Scientist: Which surface of this Actinoallomurus FAD synthase does our 92-residue minibinder cover?

Target sequence: MTSRRVATWGTFDGPLHPGHLHFLERCNDYGRLTVFLVHDITVKRLKLRDPIMPHQMRKANILRTDLVHDVVVGAPDPDVDMRSTLRFRPDVYCFGEDQLDAWSVTMRHELNRSGTHLVQIDRYRPDLYSTSALYFR

Starting binder sequence: MSRSRRALLERAARLAARFRRLAKRGDDAEMREVLLEALRVFLRFFPGDSLLREVAEKVERGEELDADEWEFVFELAEAFERQARRARERRR

Predicted complex (target, then binder):
């Protein structure tokens, strides 16, 4: 039996809400999930705001779900962080339909051209569950 | 966000919007000039990205992009426009 290597990239900021859990469950359906967690400094550079929780807490929250094989905290530099995910060479890369920022676009195109299968995960109740809706009103 | 980073994001968004308008109009020569300028600004956000660099180099040399590369540049341009709008909305 072959264990497919699944990767995703994200901030997973704040207490995990049902949208985060739905996303992780759907990623996990494709195989052994590794989360490439965005470093606090990288969140600042890409999203132009500080995260709610430091990445150490965000990592602990994700591991507690028991849905994820590993969590790798990315570099404090978006370019280095992108290269780490690319070097992982996942079989499957899962991304959320709301991951439309420039970094996400660039990453998906790099992964696709290197042979990774891209999967977009639909959002669960996006009217109710997002970091912006819950934590930055 | 620092003032210089916000200014760079706004410049990226303005170039992205102009590129998309010119592409719609079919003004290929001006569109490619604006695209090259836009790609150079985009590279300041991701200076180590090989795909973005390769695409910028092809445009600079006057080479044709393939369908996947065109999809990339249009999607990236839209992303910068969205990011600039979101950043503006977070200010008072």
């Amino acid at each position: 039996m072959t264990s497919r290597r699944v990767a995703t990239w994200g901030t997973f900021d704040g207490p995990l809400h049902p949208g985060h859990l739905h996303f992780l469950e759907r990623c996990n359906d494709y195989g052994r999930l590794t989360v490439f967690l965005v470093h606090d400094i990288t969140v600042k550079r890409l999203k132009l705001r500080d995260p709610i929780m430091p990445h150490q807490m965000r990592k602990a929250n994700i591991l507690r779900t028991d849905l994820v094989h590993d969590v790798v905290v990315g570099a404090p530099d978006p370019d280095v962080d992108m290269r780490s995910t690319l070097r992982f060479r996942p079989d499957v890369y899962c991304f959320g339909e709301d991951q439309l920022d420039a970094w996400s676009v660039t990453m998906r195109h790099e992964l696709n051209r290197s042979g990774t299968h891209l999967v977009q995960i639909d959002r669960y109740r996006p009217d109710l569950y997002s970091t912006s809706a819950l934590y930055f009103r | 966000m620092s003032r210089s980073r916000r200014a760079l994001l706004e410049r990226a968004a303005r170039l992205a919007a102009r590129f998309r308008r010119l592409a719609k109009r079919g003004d290929d020569a001006e569109m490619r000039e604006v695209l090259l300028e836009a790609l150079r600004v985009f590279l300041r956000f991701f200076p180590g990205d090989s795909l973005l660099r390769e695409v910028a180099e092809k445009v600079e040399r006057g080479e044709e992009l393939d369908a996947d590369e065109w999809e990339f540049v249009f999607e990236l341009a839209e992303a910068f426009e969205r990011q600039a709008r979101r950043a503006r909305e977070r200010r008072r």

Colleague: Mainly the target's stretch from Leu100 to Arg113, which is largely helical, with neighbouring patches around Leu48 and Asp79. The structures are models, and the binding effects are predictions made from them. We compare each variant with the reference, the best design so far.

Scientist: Replacements are always in the binder, so take p.Arg86Glu. Arg86, in helix 4, has no steady contact with the target. What does reversing its charge do?

Colleague: Predicted affinity rises, making this the reference. Glu86 has no steady partner either, and binder Met1 loses its packing against target Leu48, so the contacts don't explain the gain.

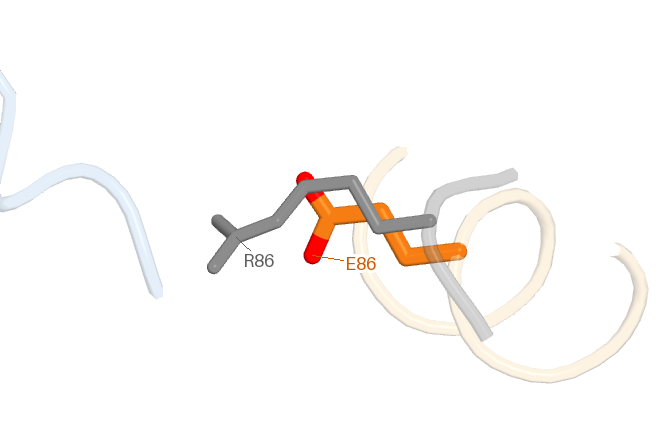
p.Arg86Glu has no target residue near enough to draw; close-ups show old side chains in gray, new ones in orange and target residues in blue. The close-ups each come from a single predicted structure, whose polar contacts are dashed; the description keeps to bonds found in a majority of the models.

Scientist: And p.Gln83Lys? Gln83 rests against target Asp101 and hydrogen-bonds to the backbone of Ala102.

Colleague: It is predicted to bind far more weakly. The model cannot place this variant reliably, so any reason is tentative, but a charged tip may fit poorly there.

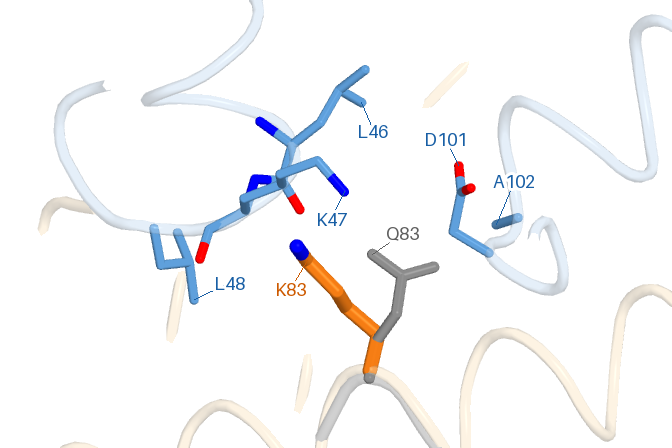
p.Gln83Lys, laid onto the reference pose, near target Lys47, Leu48, Asp101 and Ala102.

Scientist: What about p.Leu51Ser + p.Leu76Ser? Leu51, in helix 3, lies against target His109, Glu110 and Arg113, its backbone bonding to Glu110. Leu76, in helix 4, touches Ala102.

Colleague: Predicted affinity falls sharply. Ser51 packs and hydrogen-bonds only with Glu110, while Ser76 just grazes Val105. New hydrogen bonds elsewhere apparently cannot make up for the lost nonpolar bulk.

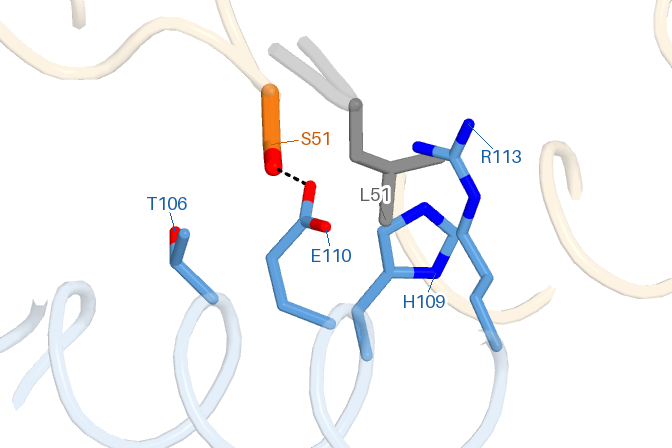
p.Leu51Ser with target Thr106, His109, Glu110 and Arg113.

Scientist: How does p.Asp49Ser + p.Arg82His fare? Loop residue Asp49 touches target Thr106 and the similarly charged Glu110; Arg82 leans on Leu100.

Colleague: The pair is predicted to be advantageous and joins Glu86 in the reference. Ser49 hydrogen-bonds to Glu110, and His82 still meets Leu100. Trading repulsion for a hydrogen bond is a plausible cause, though neither replacement is tested alone.

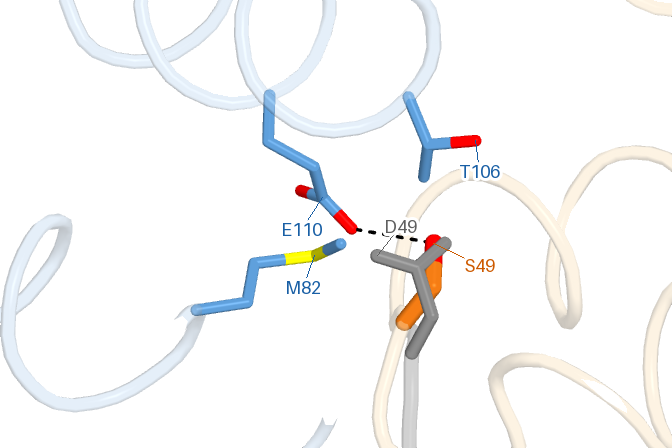
p.Asp49Ser with target Met82, Thr106 and Glu110.

Scientist: Consider p.Phe46Leu + p.Gln83Met. Phe46, in the same loop, contacts target Ala102, Trp103 and Thr106, and Gln83 bonds to the Ala102 backbone.

Colleague: This is predicted to improve binding, and both are carried forward. Leu46 nestles against target Met82, Trp103 and Thr106, while Met83 covers Asp101, Ala102 and Trp103. Binder Phe45 now packs against Trp103 and hydrogen-bonds to it through its own backbone, and binder Arg90 reaches target Leu48. Together, the two nonpolar side chains may enclose the tryptophan better.

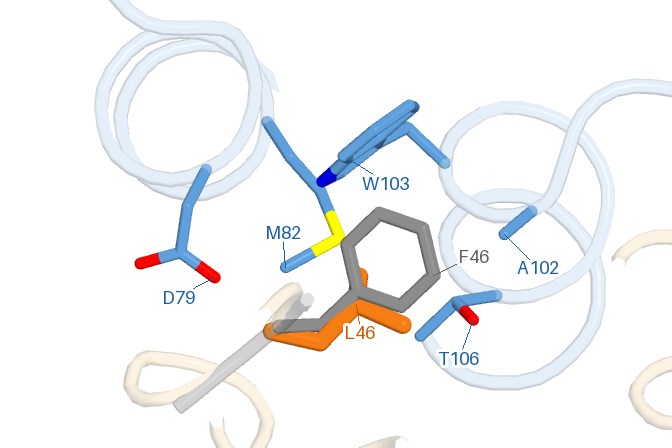
p.Phe46Leu with target Asp79, Met82, Ala102, Trp103 and Thr106.

Scientist: Then p.Leu76Val + p.Met83Ile? Both existing residues touch target Ala102, and Met83 also meets Asp101 and Trp103.

Colleague: Predicted affinity falls. Val76 only brushes the target, and Ile83 keeps Asp101 and Trp103 but loses Ala102. These side chains branch near the backbone and may lack the necessary reach.

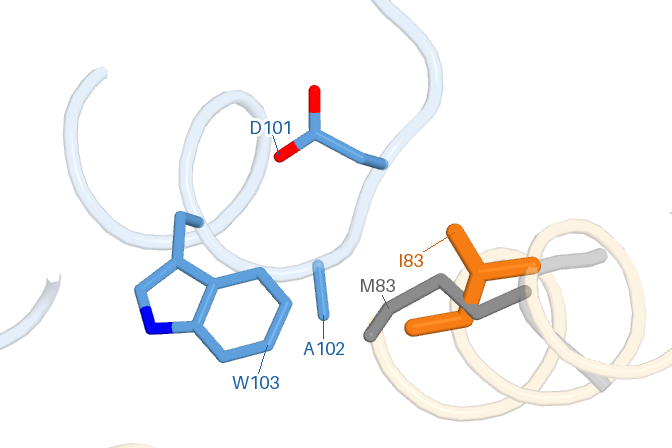
p.Met83Ile with target Asp101, Ala102 and Trp103.

Scientist: In helix 3, Glu54 forms a salt bridge with target Arg113. What happens with p.Glu54Asp?

Colleague: It is predicted to be tolerated, with no gain, so Glu54 stays. Aspartate keeps the bridge, presumably because the flexible arginine accommodates a shorter partner.

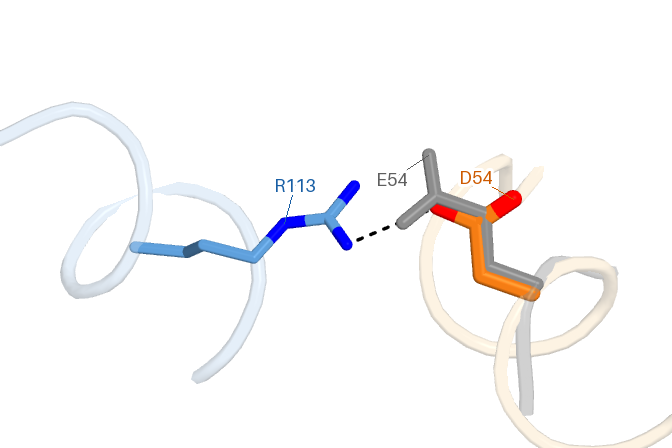
p.Glu54Asp with target Arg113.

Scientist: And p.Glu54Asp + p.Glu71Asp? Besides that bridge, this involves Glu71, which rests on target His109.

Colleague: Predicted affinity is about the same, and the reference stands. The bridge survives while Asp71 scarcely reaches His109, suggesting that this contact contributes little.

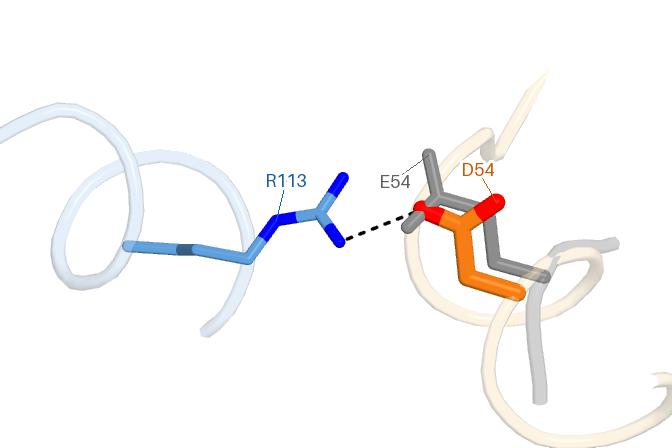
p.Glu54Asp, from the paired variant, with target Arg113.

Scientist: What of p.Leu46Phe + p.Arg90Ala? Leu46 meets target Met82, Trp103 and Thr106. Arg90 touches Leu48, close to the positive Arg49.

Colleague: The variant is predicted to bind more weakly. Phe46 contacts Ala102 and Trp103, Ala90 has no lasting partner, and binder Phe45 loses its bond to Trp103. The larger ring may unsettle the loop, though the lost packing at 90 could also matter.

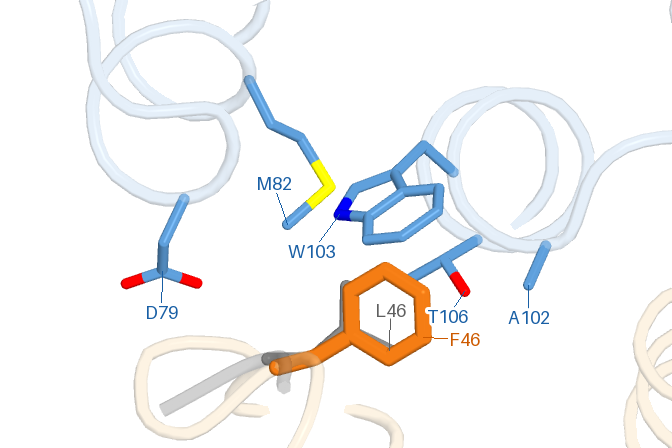
p.Leu46Phe with target Asp79, Met82, Ala102, Trp103 and Thr106.

Scientist: Take p.Leu52Arg + p.Leu76Ile. Leu52 hardly touches target Glu110, and Leu76 sits against Ala102.

Colleague: That is predicted to impair binding. Arg52 bonds to Thr106 and Ile76 adds Val105, but binder Leu46 leaves target Met82 and Thr106, and the Phe45 bond disappears. The new contacts seem to come at the loop's expense.

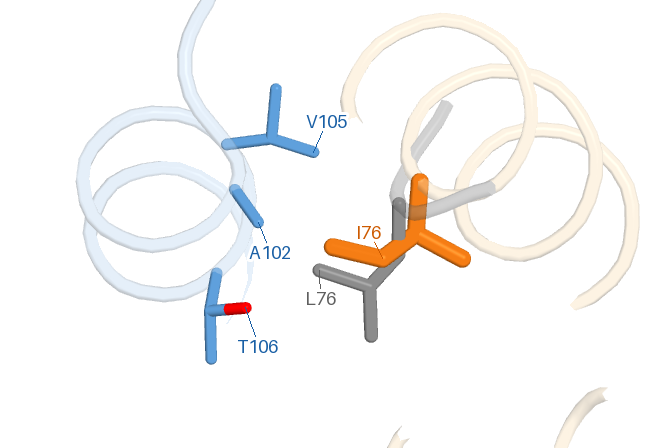
p.Leu76Ile with target Ala102, Val105 and Thr106.

Scientist: Ser50 hydrogen-bonds to target Arg113 and, through its backbone, to Glu110. How about p.Ser50Arg?

Colleague: Predicted affinity holds steady, so we keep serine. Arg50 loses the Arg113 bond but retains the backbone one, which may be the more important.

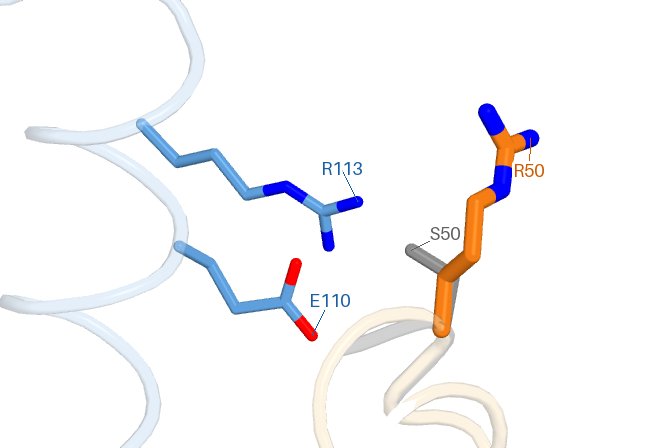
p.Ser50Arg with target Glu110 and Arg113.

Scientist: And p.Ala7Glu, in helix 1, where alanine makes no persistent target contact?

Colleague: It is predicted to be neutral and isn't adopted. Glu7 also stays clear of the target, which probably explains it.

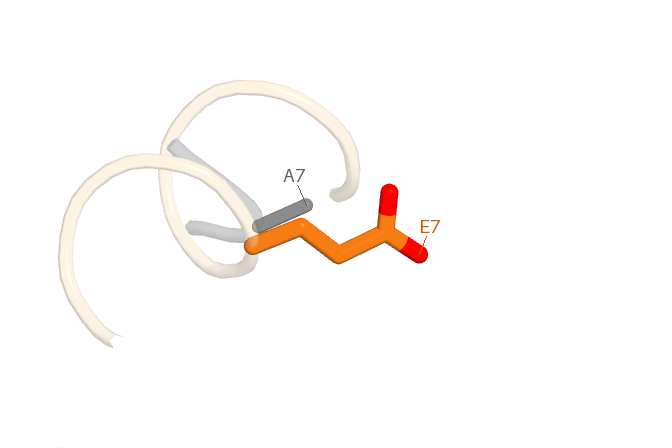
p.Ala7Glu, with no target residue close enough to draw.

Scientist: What does p.Leu46Phe + p.Gly48Glu do? Leu46 lies against target Met82, Trp103 and Thr106, and the Gly48 backbone bonds to Asp79.

Colleague: The combination is predicted to be damaging. Phe46 keeps those partners and adds Ala102, and Glu48 forms a salt bridge with target Arg83. However, the Asp79 bond goes, as does the one from binder Phe45 to Trp103. Loop shape may count for more than an added charge pair.

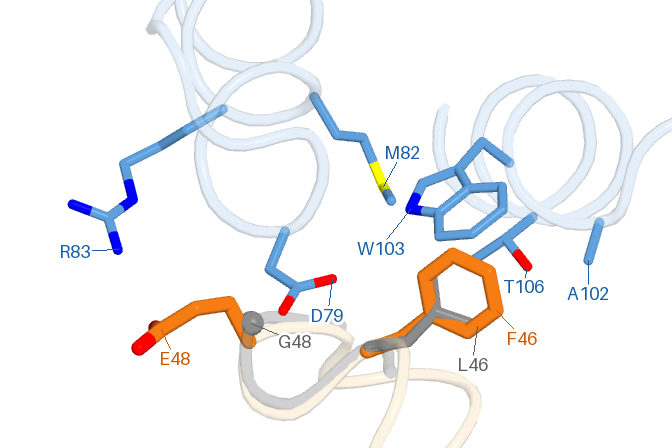
p.Leu46Phe + p.Gly48Glu with target Asp79, Met82, Arg83, Ala102, Trp103 and Thr106.

Scientist: Now p.Ser49Lys + p.Leu51Lys. Both existing residues hydrogen-bond to target Glu110, and Leu51 packs there and against His109 and Arg113.

Colleague: Predicted affinity falls steeply, and no trustworthy pose emerges. Lysines might seem suited to Glu110, but they could crowd the site or repel Arg113. Without a pose, that is conjecture.

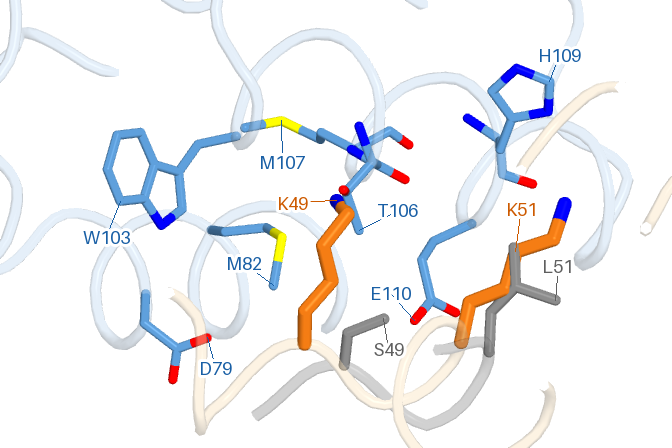
p.Ser49Lys + p.Leu51Lys, laid onto the reference pose, near target Trp103, Thr106, His109 and Glu110.

Scientist: Suppose the only replacement is p.Leu51Val, at that same spot against target His109, Glu110 and Arg113?

Colleague: It is predicted to bind more weakly. Val51 keeps Glu110 and Arg113 but misses His109. Binder Leu46 also loses target Met82 and Thr106, and binder Phe45 its bond to Trp103. Leucine's extra length seems to help seat the neighbouring loop too.

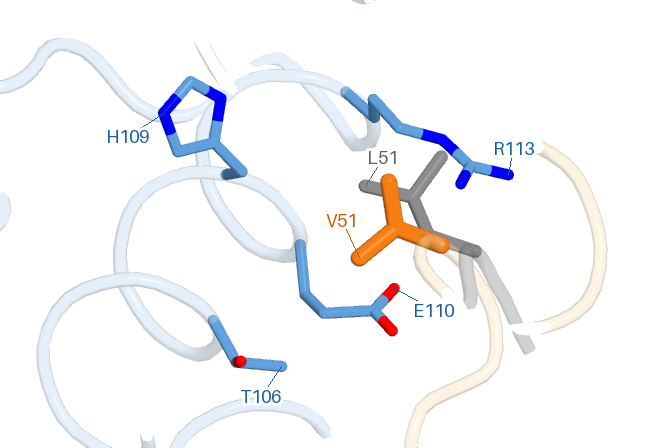
p.Leu51Val with target Thr106, His109, Glu110 and Arg113.

Scientist: And p.Leu51Lys + p.Phe80Trp? Leu51 has those same partners, while Phe80 touches target Ala102.

Colleague: The pair is predicted to be severely damaging. Yet Lys51 retains leucine's contacts and adds a hydrogen bond to His109, and Trp80 still meets Ala102. Binder Met1 and Glu71 lose their packing, but the contacts hardly explain so large a drop. Burying a charge near Arg113 may be costly, as may tryptophan's bulk.

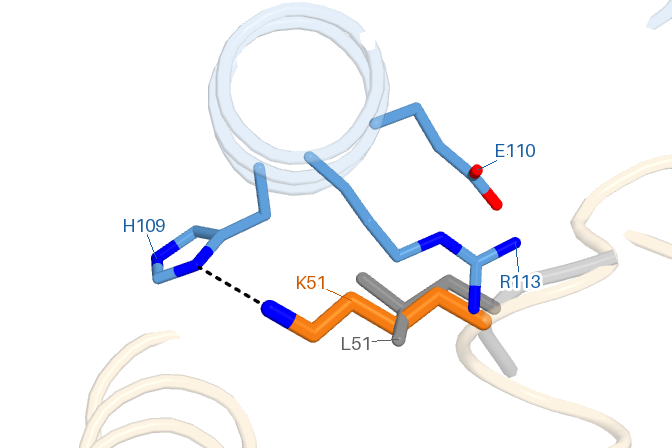
p.Leu51Lys with target His109, Glu110 and Arg113.

Scientist: What about p.Arg90Tyr, where arginine touches target Leu48 and shares a charge with nearby Arg49?

Colleague: Predicted affinity is essentially unchanged, so Arg90 remains. Tyr90 packs against both residues and bonds to the Leu48 backbone. Perhaps contacts near the binder's end are too exposed to add much.

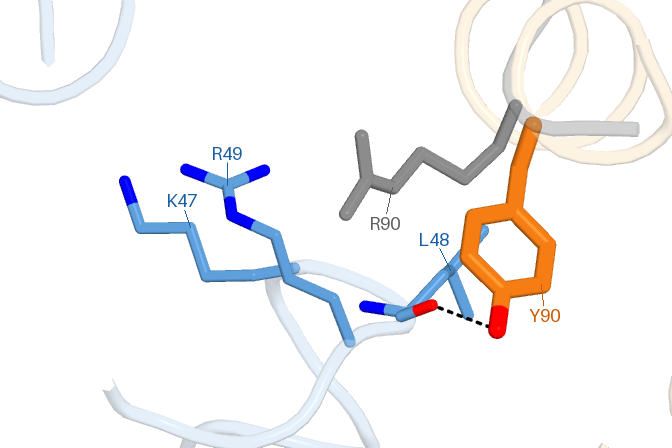
p.Arg90Tyr with target Lys47, Leu48 and Arg49.

Scientist: How does p.Leu51Val + p.Glu71Lys compare? Both existing residues contact target His109, and Leu51 also meets Glu110 and Arg113.

Colleague: It is predicted to impair binding. Val51 misses His109, Lys71 only skims it, and the loop loses the same contacts as with valine alone. That earlier variant suggests valine is enough to account for the decline.

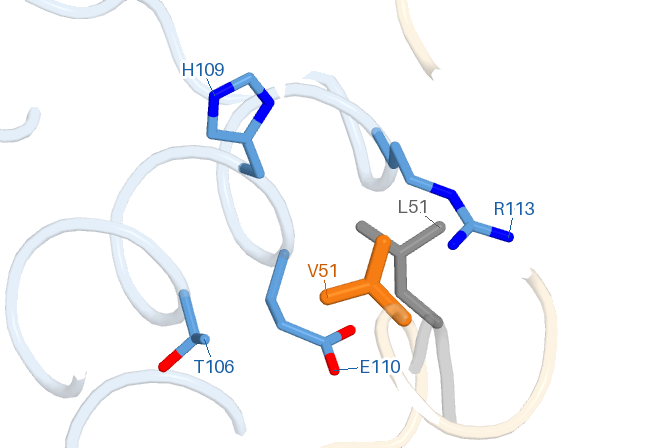
p.Leu51Val, from the paired variant, with target Thr106, His109, Glu110 and Arg113.

Scientist: And p.Glu71Gln + p.Arg90Leu? Glu71 rests on target His109, and Arg90 on Leu48 beside Arg49.

Colleague: Both together are predicted to be tolerated, without displacing the reference. Gln71 and Leu90 preserve the packing, so neither charge appears essential.

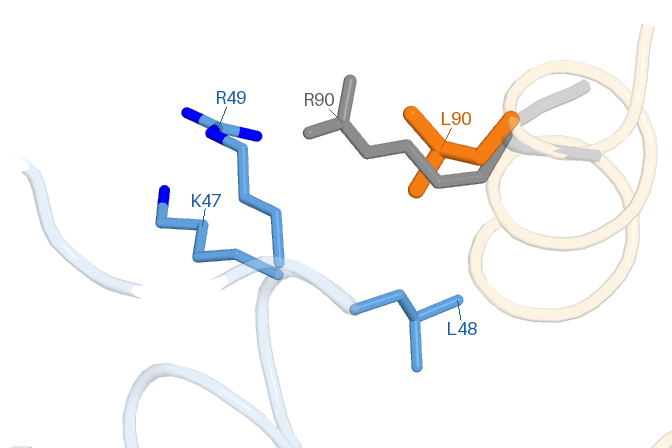
p.Arg90Leu with target Lys47, Leu48 and Arg49.

Scientist: Which design is best overall?

Colleague: The one carrying p.Phe46Leu + p.Asp49Ser + p.Arg82His + p.Gln83Met + p.Arg86Glu. It has a confidently modelled interface and is predicted to bind far more tightly than the starting design.

Final binder sequence: MSRSRRALLERAARLAARFRRLAKRGDDAEMREVLLEALRVFLRFLPGSSLLREVAEKVERGEELDADEWEFVFELAEAFEHMAREARERRR

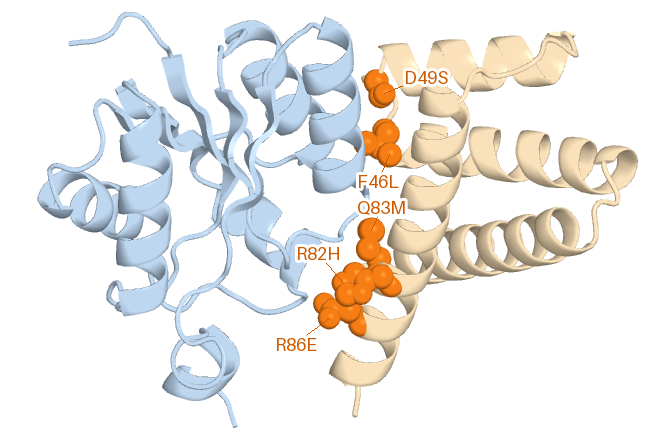
The final complex, with the target in pale blue, the binder in pale orange and side chains that differ from the start as orange spheres.

Scientist: So what does this target want from a binder?

Colleague: The predictions favor well-fitted nonpolar side chains along its helix. The clearest case is binder Leu51 against target His109, Glu110 and Arg113, where even valine falls short. They also favor binder Leu46 and Met83 around target Trp103, and Leu76 against Ala102, although that evidence comes from paired replacements.

For polar contacts, the favored design has a small, neutral hydrogen-bond donor at binder position 49 facing target Glu110, and an acid of either length at 54 facing Arg113. It also preserves backbone bonds from binder Phe45 to target Trp103, from Gly48 to Asp79, and from positions 50 and 51 to Glu110. Binder positions 7, 50, 71 and 90 look more permissive.

The predictions argue against lysine at 83, shorter or charged side chains at 51, and combinations that shorten 76 or disturb the loop beside Trp103, even when they add a hydrogen bond or salt bridge.